# Reading a nanobody interface on dihydroneopterin aldolase

Dihydroneopterin aldolase, here from Nocardioides, is an enzyme of folate biosynthesis. The site our nanobody faces spans a short helix, neighbouring strands and loops, where exposed hydrophobic side chains sit among charged ones.

The target sequence: MSDELTIAGIEAFGHHGVFDFERREGQVFIIDLTLGLDTAPAAASDDLRDTVDYGSLVAKVKTAVETDPVDLIERLADRLANVALGDDRVEWARVTVHKPDAPIDATFRDVALTITRNKRTDS

The starting nanobody: QVQLVESGGGLVQAGGSLRLSCAASGFTFTNYPKHWYRQAPGKEREWVAAIGRNERYTHYADSVKGRFTISRDNAKNTVYLQMNSLKPEDTAVYYCNVYIPLGIFSGESYWGQGTQVTVSS

Computed backbone of the complex, before any changes:
């Protein structure tokens, strides 16, 4: 059983996608993160060094969306989960990638992919 | 038939302001992001600004950030570009653009005729 830290609605502009215009012009991506962690050490110490630096994490996520375009949001989501798991305190990460301007000829609200990755997932 | 018609261009002194409009018809306006581009004499067309299907998501070329604002009025099927603190290097023909997908990996870009903006020093 893990405590959860959620950072919702991280906005970043990226050029991910399979269409030439997506690679050229870009679009907004919205990222939600949920991190599984143990908050007891930070609660006991009241010390910033015992918790996840979510400010730094948001900056890393934003950079990861802004650079190195990929074709599929599945690959982007996997990249972002690995960024989140880079902190030793994070036991697992759930990442949602929203692509609200996906080039679909229909009326819709959103396209979103959610993945979950656990620390020590060995390949 | 998809149509995009730009208006609002003109001659303005450096430091001044103009508001461009792009009236759209022939497609479901609210379904698609919109873009402004510009082309200066002797240069290639360059991207200026984007607005998403949700009007809160806007993005700008570095050269215009803080000076230009893109917006949309879905009730009037119109996209705007408010241009403040204009510089001579903003002199160009400004174009409205929409990309409409036709299938999973195909689609068409549509362009207006353009509106001339001239900024004198």
């Amino acid at each position: 059983m893990s405590d959860e830290l959620t950072i919702a609605g991280i906005e970043a502009f990226g050029h991910h996608g399979v269409f030439d215009f997506e690679r050229r012009e870009g679009q907004v991506f919205i990222i939600d993160l949920t991190l599984g962690l143990d908050t007891a050490p930070a609660a006991a110490s009241d010390d910033l060094r015992d918790t996840v630096d979510y400010g730094s994490l948001v900056a890393k996520v934003k950079t990861a969306v802004e650079t190195d375009p990929v074709d599929l949001i599945e690959r982007l989501a996997d990249r972002l989960a690995n960024v989140a798991l880079g902190d030793d305190r994070v036991e697992w990460a759930r990442v949602t990638v929203h692509k609200p301007d996906a080039p679909i000829d229909a009326t819709f609200r959103d396209v979103a992919l959610t993945i979950t990755r656990n620390k020590r997932t060995d390949s | 038939q998809v149509q995009l018609v730009e208006s609002g261009g003109g001659l303005v002194q450096a430091g001044g302001s103009l508001r461009l409009s792009c009236a759209a018809s022939g497609f479901t306006f609210t379904n698609y992001p919109k873009h402004w581009y510009r082309q200066a004499p002797g240069k290639e067309r360059e991207w200026v600004a984007a607005i998403g299907r949700n009007e809160r998501y806007t993005h700008y070329a570095d050269s215009v950030k803080g000076r230009f604002t893109i917006s949309r009025d879905n009730a009037k099927n119109t996209v705007y570009l408010q241009m403040n603190s204009l510089k001579p290097e903003d002199t160009a023909v400004y174009y409205c653009n929409v990309y409409i997908p036709l299938g999973i990996f195909s689609g068409e870009s549509y362009w207006g005729q353009g509106t001339q903006v001239t900024v004198s020093s």

Every structure here is computed, and every effect on binding reflects how a prediction model rates the interface, with nothing measured. Each round mutates the template, meaning the best design so far. Mutations are always in the nanobody, and numbering runs sequentially along each chain rather than following an antibody scheme.

## CDR3 and its neighbours

What happens with Ser106Gly/Gly107Tyr in CDR3, where Ser106 only grazes target Phe19 and Gly107 has no lasting contact? The design ranks much higher and becomes the template. Tyr107 lies against target Phe19, Asp20 and Phe21 and hydrogen-bonds to Asp20, while the binder's Tyr99 gains hydrogen bonds to target Arg24 and Glu25. A ring covering exposed aromatic surface is a plausible reason, though the two mutations are not tested separately.

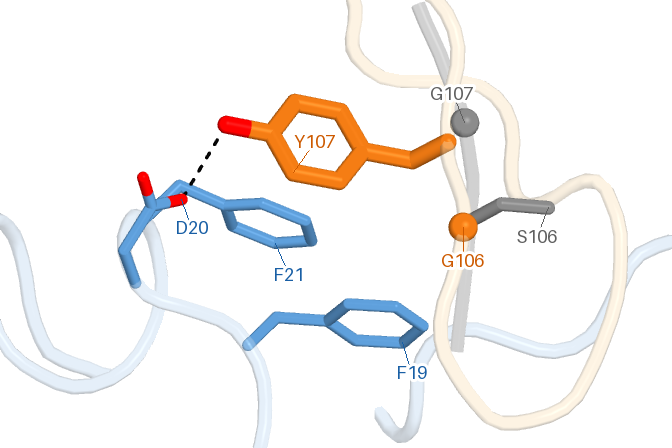
Ser106Gly/Gly107Tyr beside target Phe19, Asp20 and Phe21, with old side chains gray, new ones orange and target residues blue. These views use one predicted model apiece and draw its polar contacts as dashes; the discussion ignores those that don't recur across predictions.

How does Tyr57Lys/Tyr107Trp fare, enlarging that new ring and replacing a CDR2 tyrosine that rests on target Glu11, Val28 and Ile30? It ranks far lower, and the model cannot place the nanobody reliably. Lysine may cover the strands poorly, or tryptophan may not fit.

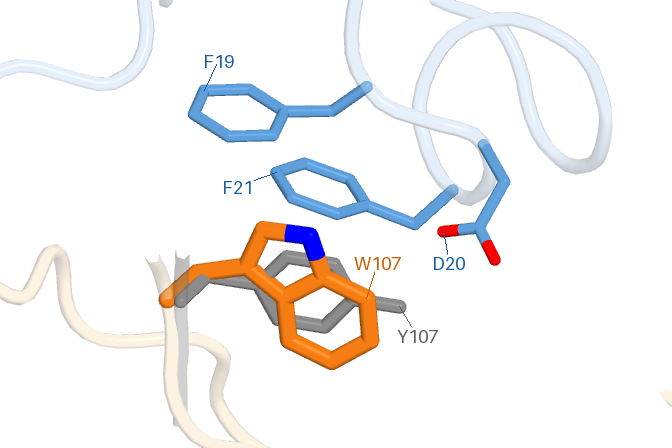
Tyr107Trp, laid onto the template's pose, near target Phe19, Asp20 and Phe21.

Arg56 forms a salt bridge with target Glu11, and Pro101 sits against target Pro103, Ile104 and Asp105. What if both change along with the pair beside target Phe19, in Arg56Glu/Pro101Gln/Gly106Ser/Tyr107Thr? The variant ranks much lower, with no dependable binding geometry. Placing an acid near target Glu11 and removing two contacting rings could each contribute.

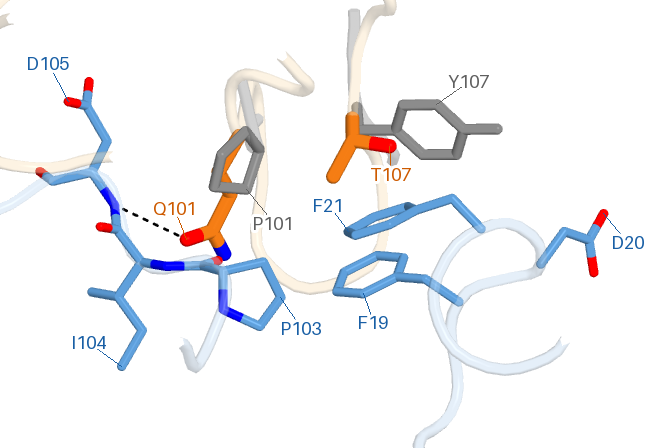
Pro101Gln/Tyr107Thr with target Phe19 to Phe21 and Pro103 to Asp105.

## CDR1, CDR2 and CDR3 along the target's loops and strands

In CDR1, Tyr32 hydrogen-bonds to target Asp105, so what does removing its hydroxyl with Tyr32Phe do? The ranking is about the same, and the template stays. Phenylalanine still leans on Asp105, suggesting that the ring matters more than the hydrogen bond.

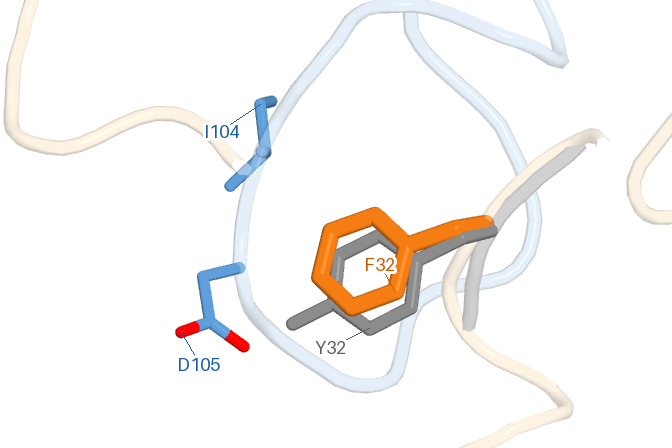
Tyr32Phe beside target Ile104 and Asp105.

CDR2's Arg53 pairs with target Asp101 and hydrogen-bonds to the backbone of target Pro100, Phe108 and Arg109. What comes of Arg53Lys/Tyr57Lys/Tyr99Asp/Tyr107Val, which also replaces three tyrosines facing the strands and helix? It ranks far lower and yields no trustworthy complex. Lysine cannot reproduce arginine's spread of hydrogen bonds, but the lost rings are equally plausible causes.

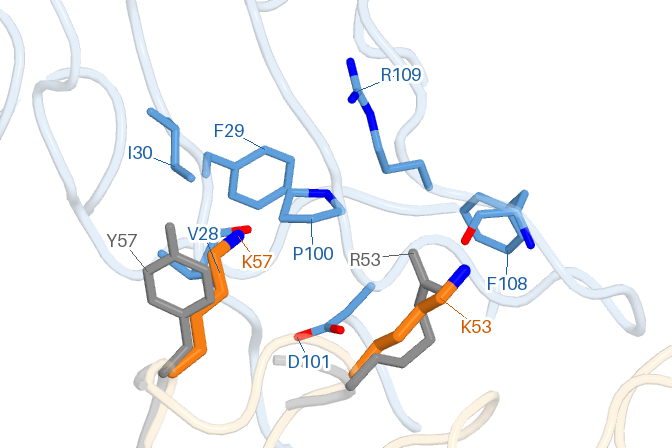
Arg53Lys/Tyr57Lys, laid onto the template's pose, near target Val28, Ile30, Pro100, Asp101 and Phe108.

What about Arg53Leu/Tyr99Phe/Gly103Arg/Gly106Asn, changing that arginine, the tyrosine bonded to target Arg24 and Glu25, and two glycines that skim target Phe19? This ranks much lower too. Leu53 keeps a backbone hydrogen bond to target Asp101, and Phe99 still meets target Phe21, but both positions lose their side-chain polar bonds. Hydrophobic contact alone seems a poor substitute.

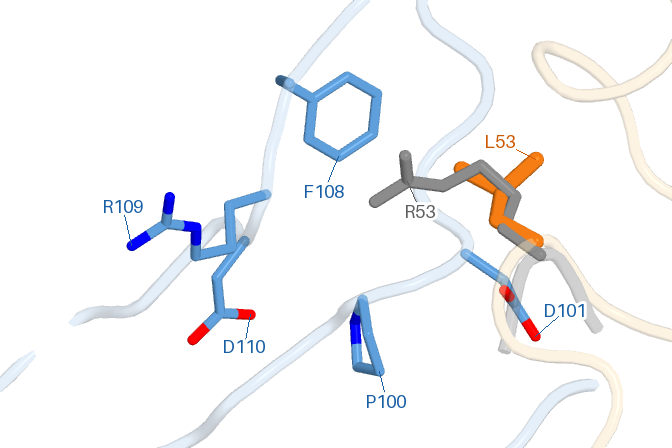
Arg53Leu among target Pro100, Asp101 and Phe108 to Asp110.

Ile104 in CDR3 only brushes target Val18 and Phe19. Does Ile104Phe make a difference? The ranking is essentially unchanged, so isoleucine stays. The new ring hardly reaches Phe19, as expected of a position at the rim.

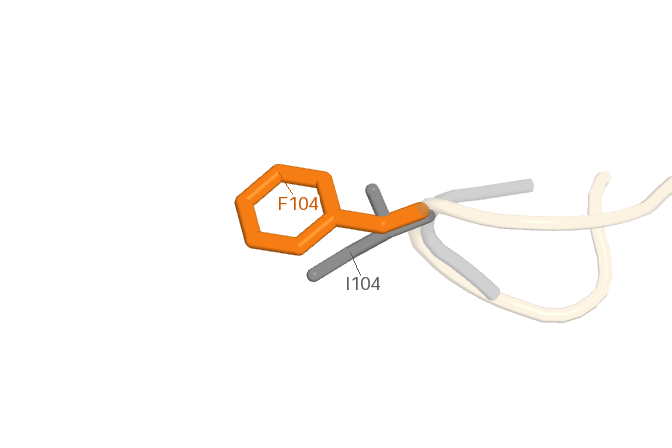
Ile104Phe, with no target residue close enough to draw.

His35 touches target Glu25, Pro101 lies on the target loop around Pro103, and Thr58 and Ile104 make only glancing contacts. Where does His35Arg/Thr58Gly/Pro101His/Ile104Leu land? Far lower, without a reliable placement. Losing the proline may reshape CDR3, but no single mutation can be blamed.

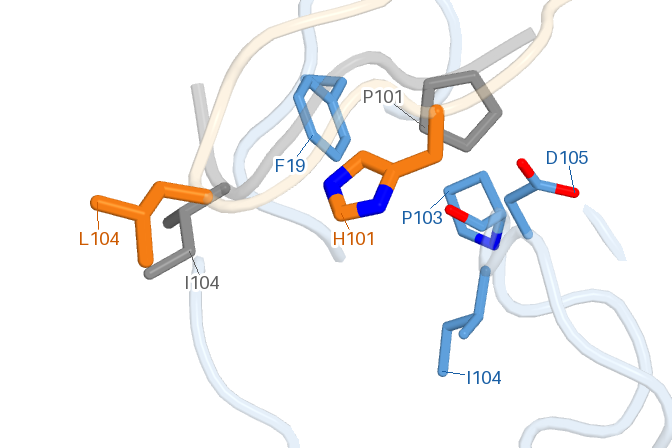
Pro101His/Ile104Leu near target Phe19 and Pro103 to Asp105.

What does Tyr57Glu do by itself, at the contact with target Glu11, Val28 and Ile30? It ranks much lower, and no convincing complex emerges. Glutamate probably fails twice over, leaving two hydrophobic side chains uncovered and bringing negative charge toward Glu11.

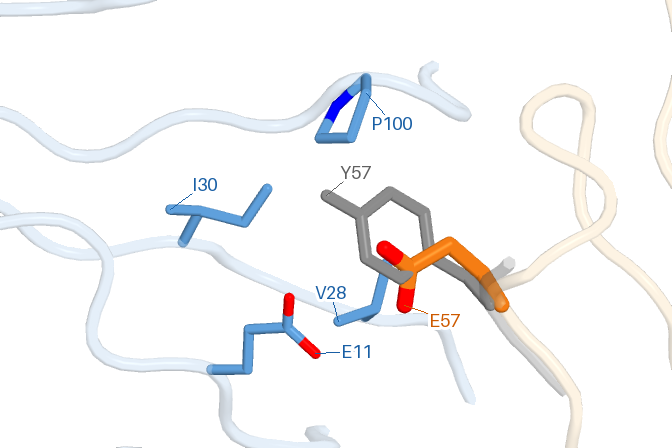
Tyr57Glu facing target Glu11, Val28, Ile30 and Pro100.

And Tyr32Val, which swaps the ring beside target Asp105 for a short, branched side chain? That ranks lower. Val32 makes no lasting contact, and the binder's Arg53 loses its salt bridge to target Asp101. Since phenylalanine is tolerated, this position appears to need a ring's reach.

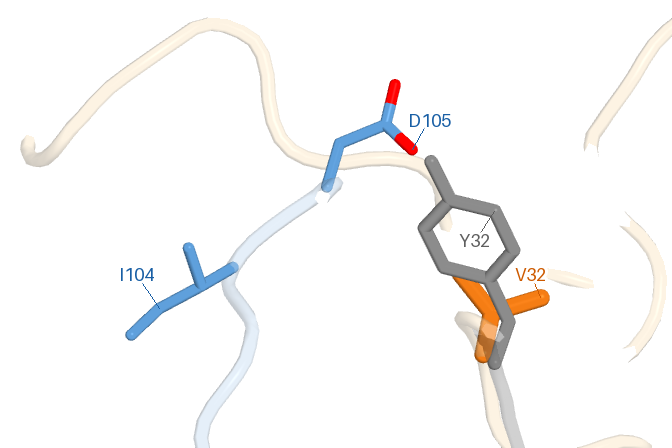
Tyr32Val beside target Ile104 and Asp105.

Asn54 in CDR2 scarcely touches target Asp101, so what follows from Asn54Gly? The design ranks lower. That faint contact disappears, and the binder's Asn31 no longer nestles against target Thr107. These changes explain little, although glycine might loosen the loop carrying Arg53.

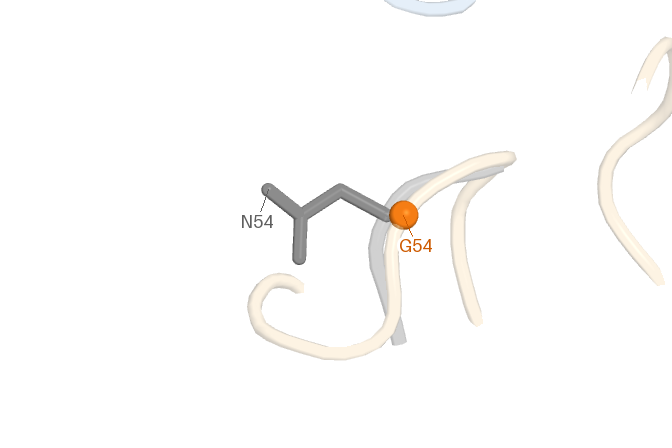
Asn54Gly, with no target residue near enough to show.

## Around the target's helix

Asn31 hydrogen-bonds to target Thr107, while Tyr99 and Tyr107 both meet the helix at target Phe21. How does Asn31Asp/Tyr99Pro/Phe105Val/Tyr107Glu do, with Phe105 only skimming target Phe19? It ranks far lower. Asp31 keeps its contacts, but Pro99 loses the bonds to target Arg24 and Glu25. Glu107 pairs with Arg24 yet sits near target Asp20, so repulsion and lost contacts probably outweigh the new salt bridge.

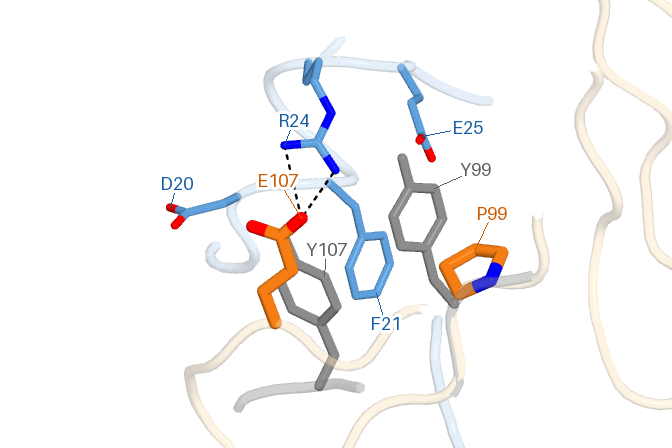
Tyr99Pro/Tyr107Glu near target Asp20, Phe21, Arg24 and Glu25, with the old binder laid onto the new pose.

What of Tyr99His alone, replacing the ring that touches target Phe21 and bonds to Arg24 and Glu25? It ranks higher and becomes the template. His99 rests on Phe21 and Glu25 and keeps the hydrogen bond to Glu25. The binder's His35 now bonds to Glu25 too, and framework Tyr37 to Arg24. The smaller ring may let these neighbours settle around the helix.

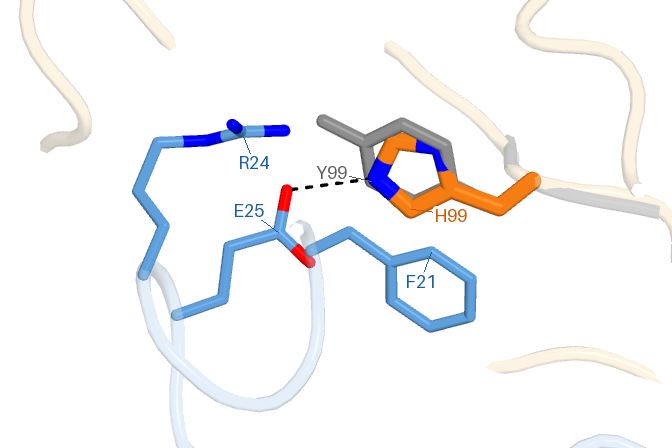
Tyr99His with target Phe21, Arg24 and Glu25.

With His35 bonded to target Glu25 and Arg53 paired with target Asp101, what does His35Phe/Arg53His bring? A much lower ranking. Phe35 touches Glu25 but cannot hydrogen-bond to it. His53 loses the salt bridge and the bonds to the backbone of target Phe108 and Arg109, probably because it is shorter and mostly uncharged. Either loss could matter.

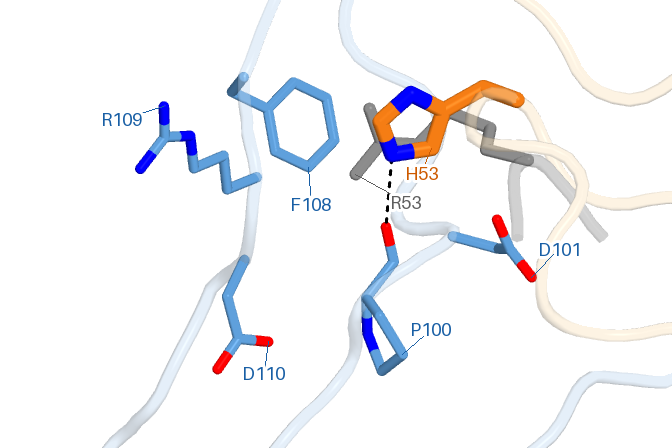
Arg53His among target Pro100, Asp101 and Phe108 to Asp110.

In CDR1, Thr30 and Lys34 have no persistent target contact, while Tyr32 and His35 bond to target Asp105 and Glu25, respectively. What is the effect of Thr30Ile/Tyr32His/Lys34Leu/His35Arg? The design ranks higher, and all four mutations carry forward. Arg35 forms a salt bridge with Glu25, His32 preserves the Asp105 contacts, and Ile30 and Leu34 stay off the target. The charge pair is an appealing explanation, but it is not isolated, and the same arginine appeared in an earlier losing combination.

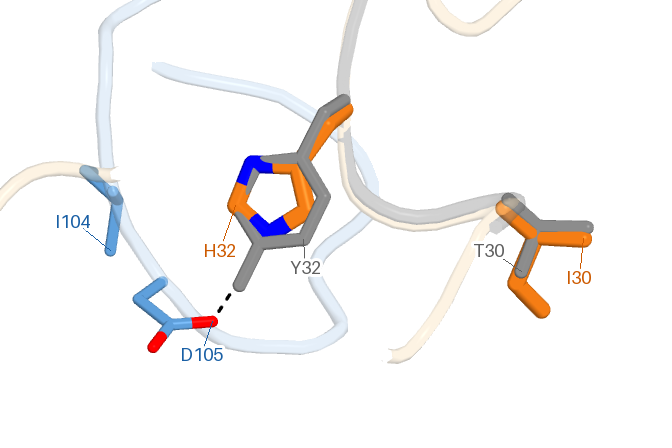
Thr30Ile/Tyr32His with target Ile104 and Asp105.

Arg35 and His99 both engage target Glu25, so what if they trade side chains, as Arg35His/His99Arg? The swap ranks far lower. Glu25 still receives a hydrogen bond and a salt bridge, but Arg99 lies close to target Arg24. That likely repulsion suggests that the placement of a charge matters as much as its sign.

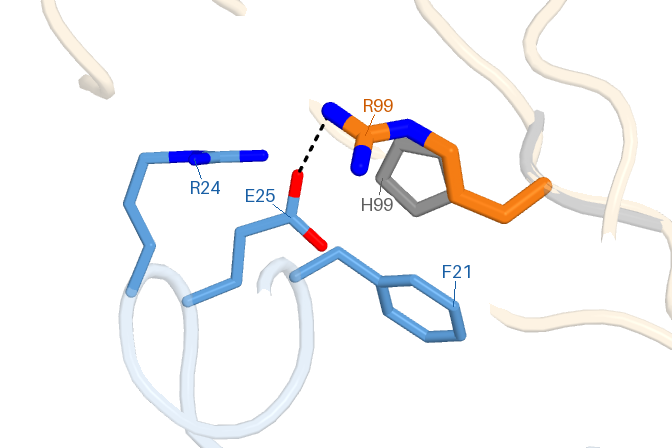
His99Arg beside target Phe21, Arg24 and Glu25.

How about Arg35His/Asn54Asp/His99Tyr/Ile104Arg, restoring those two partners of target Glu25 to their originals and changing two positions with little or no contact? It ranks lower. Tyr99 bonds to target Arg24 and Glu25 again, but the salt bridges to target Glu25 and Glu11 vanish, and Asp54 and Arg104 add no contacts. Undoing the earlier mutations may be enough to explain the drop.

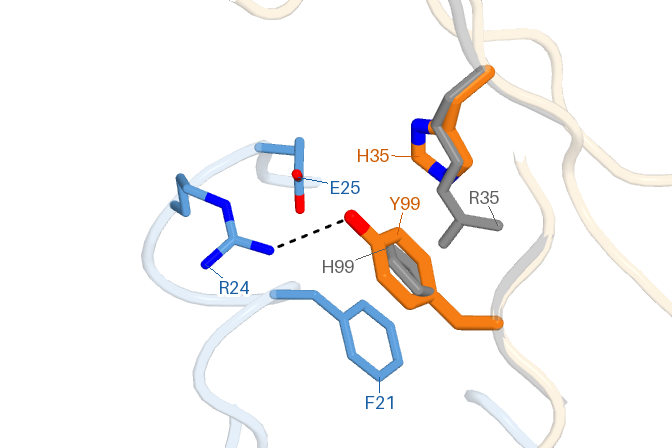
Arg35His/His99Tyr around target Phe21, Arg24 and Glu25.

His99 meets target Phe21 and Glu25, and Pro101 meets target Pro103 through Asp105. What does His99Tyr/Pro101Phe do? The variant ranks much lower. Phe101 reaches target Phe21 but leaves Asp105, and the binder's His32 also loses its close fit against that aspartate. Tyrosine has already ranked below histidine at position 99, and a bulky replacement for proline probably adds to the cost.

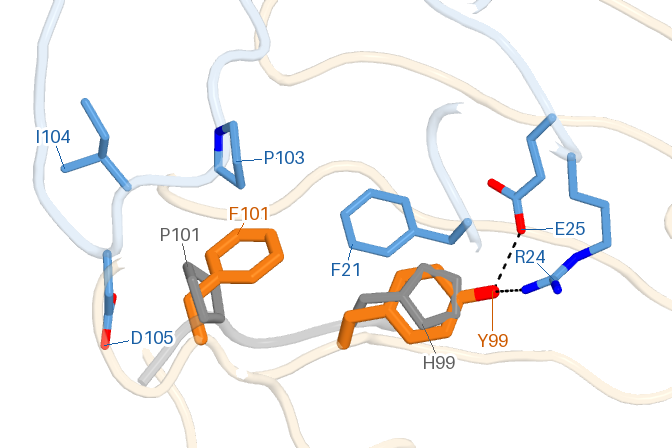
His99Tyr/Pro101Phe with target Phe21, Arg24, Glu25 and Pro103 to Asp105.

## The whole interface

The best design carries Thr30Ile/Tyr32His/Lys34Leu/His35Arg/Tyr99His/Ser106Gly/Gly107Tyr. It ranks far higher than the start, and its interface is predicted with confidence.

Its sequence: QVQLVESGGGLVQAGGSLRLSCAASGFTFINHPLRWYRQAPGKEREWVAAIGRNERYTHYADSVKGRFTISRDNAKNTVYLQMNSLKPEDTAVYYCNVHIPLGIFGYESYWGQGTQVTVSS

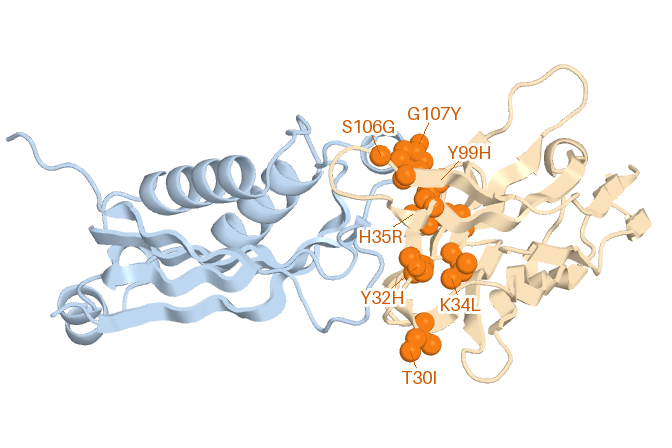
The final complex, with the target pale blue, the binder pale orange and side chains that differ from the start as orange spheres.

At the target's helix, the predictions favor aromatic cover combined with well-placed polar groups. The binder's Tyr107 covers target Phe19 and Phe21 and bonds to Asp20. Its Arg35, His99 and framework Tyr37 and Trp47 surround target Glu25, with histidine preferred to tyrosine at position 99.

Along the target's loop from Pro100 to Arg109, they favor arginine at binder position 53 for its charge and backbone hydrogen bonds, a ring at 32 and a compact proline at 101. On the strands, they favor keeping Tyr57 over target Val28 and Ile30, with Arg56 beside target Glu11. The preferences at binder positions 32, 54, 57 and 99 rest on single mutations, while the others are inferred from combinations and contacts.

The predictions argue against acids facing target Glu11 or Asp20, positive charge beside target Arg24, glycine at binder position 54, and trading hydrogen-bond networks for hydrophobic contact alone. Extra bulk at the rim, at binder position 104, brings no predicted gain.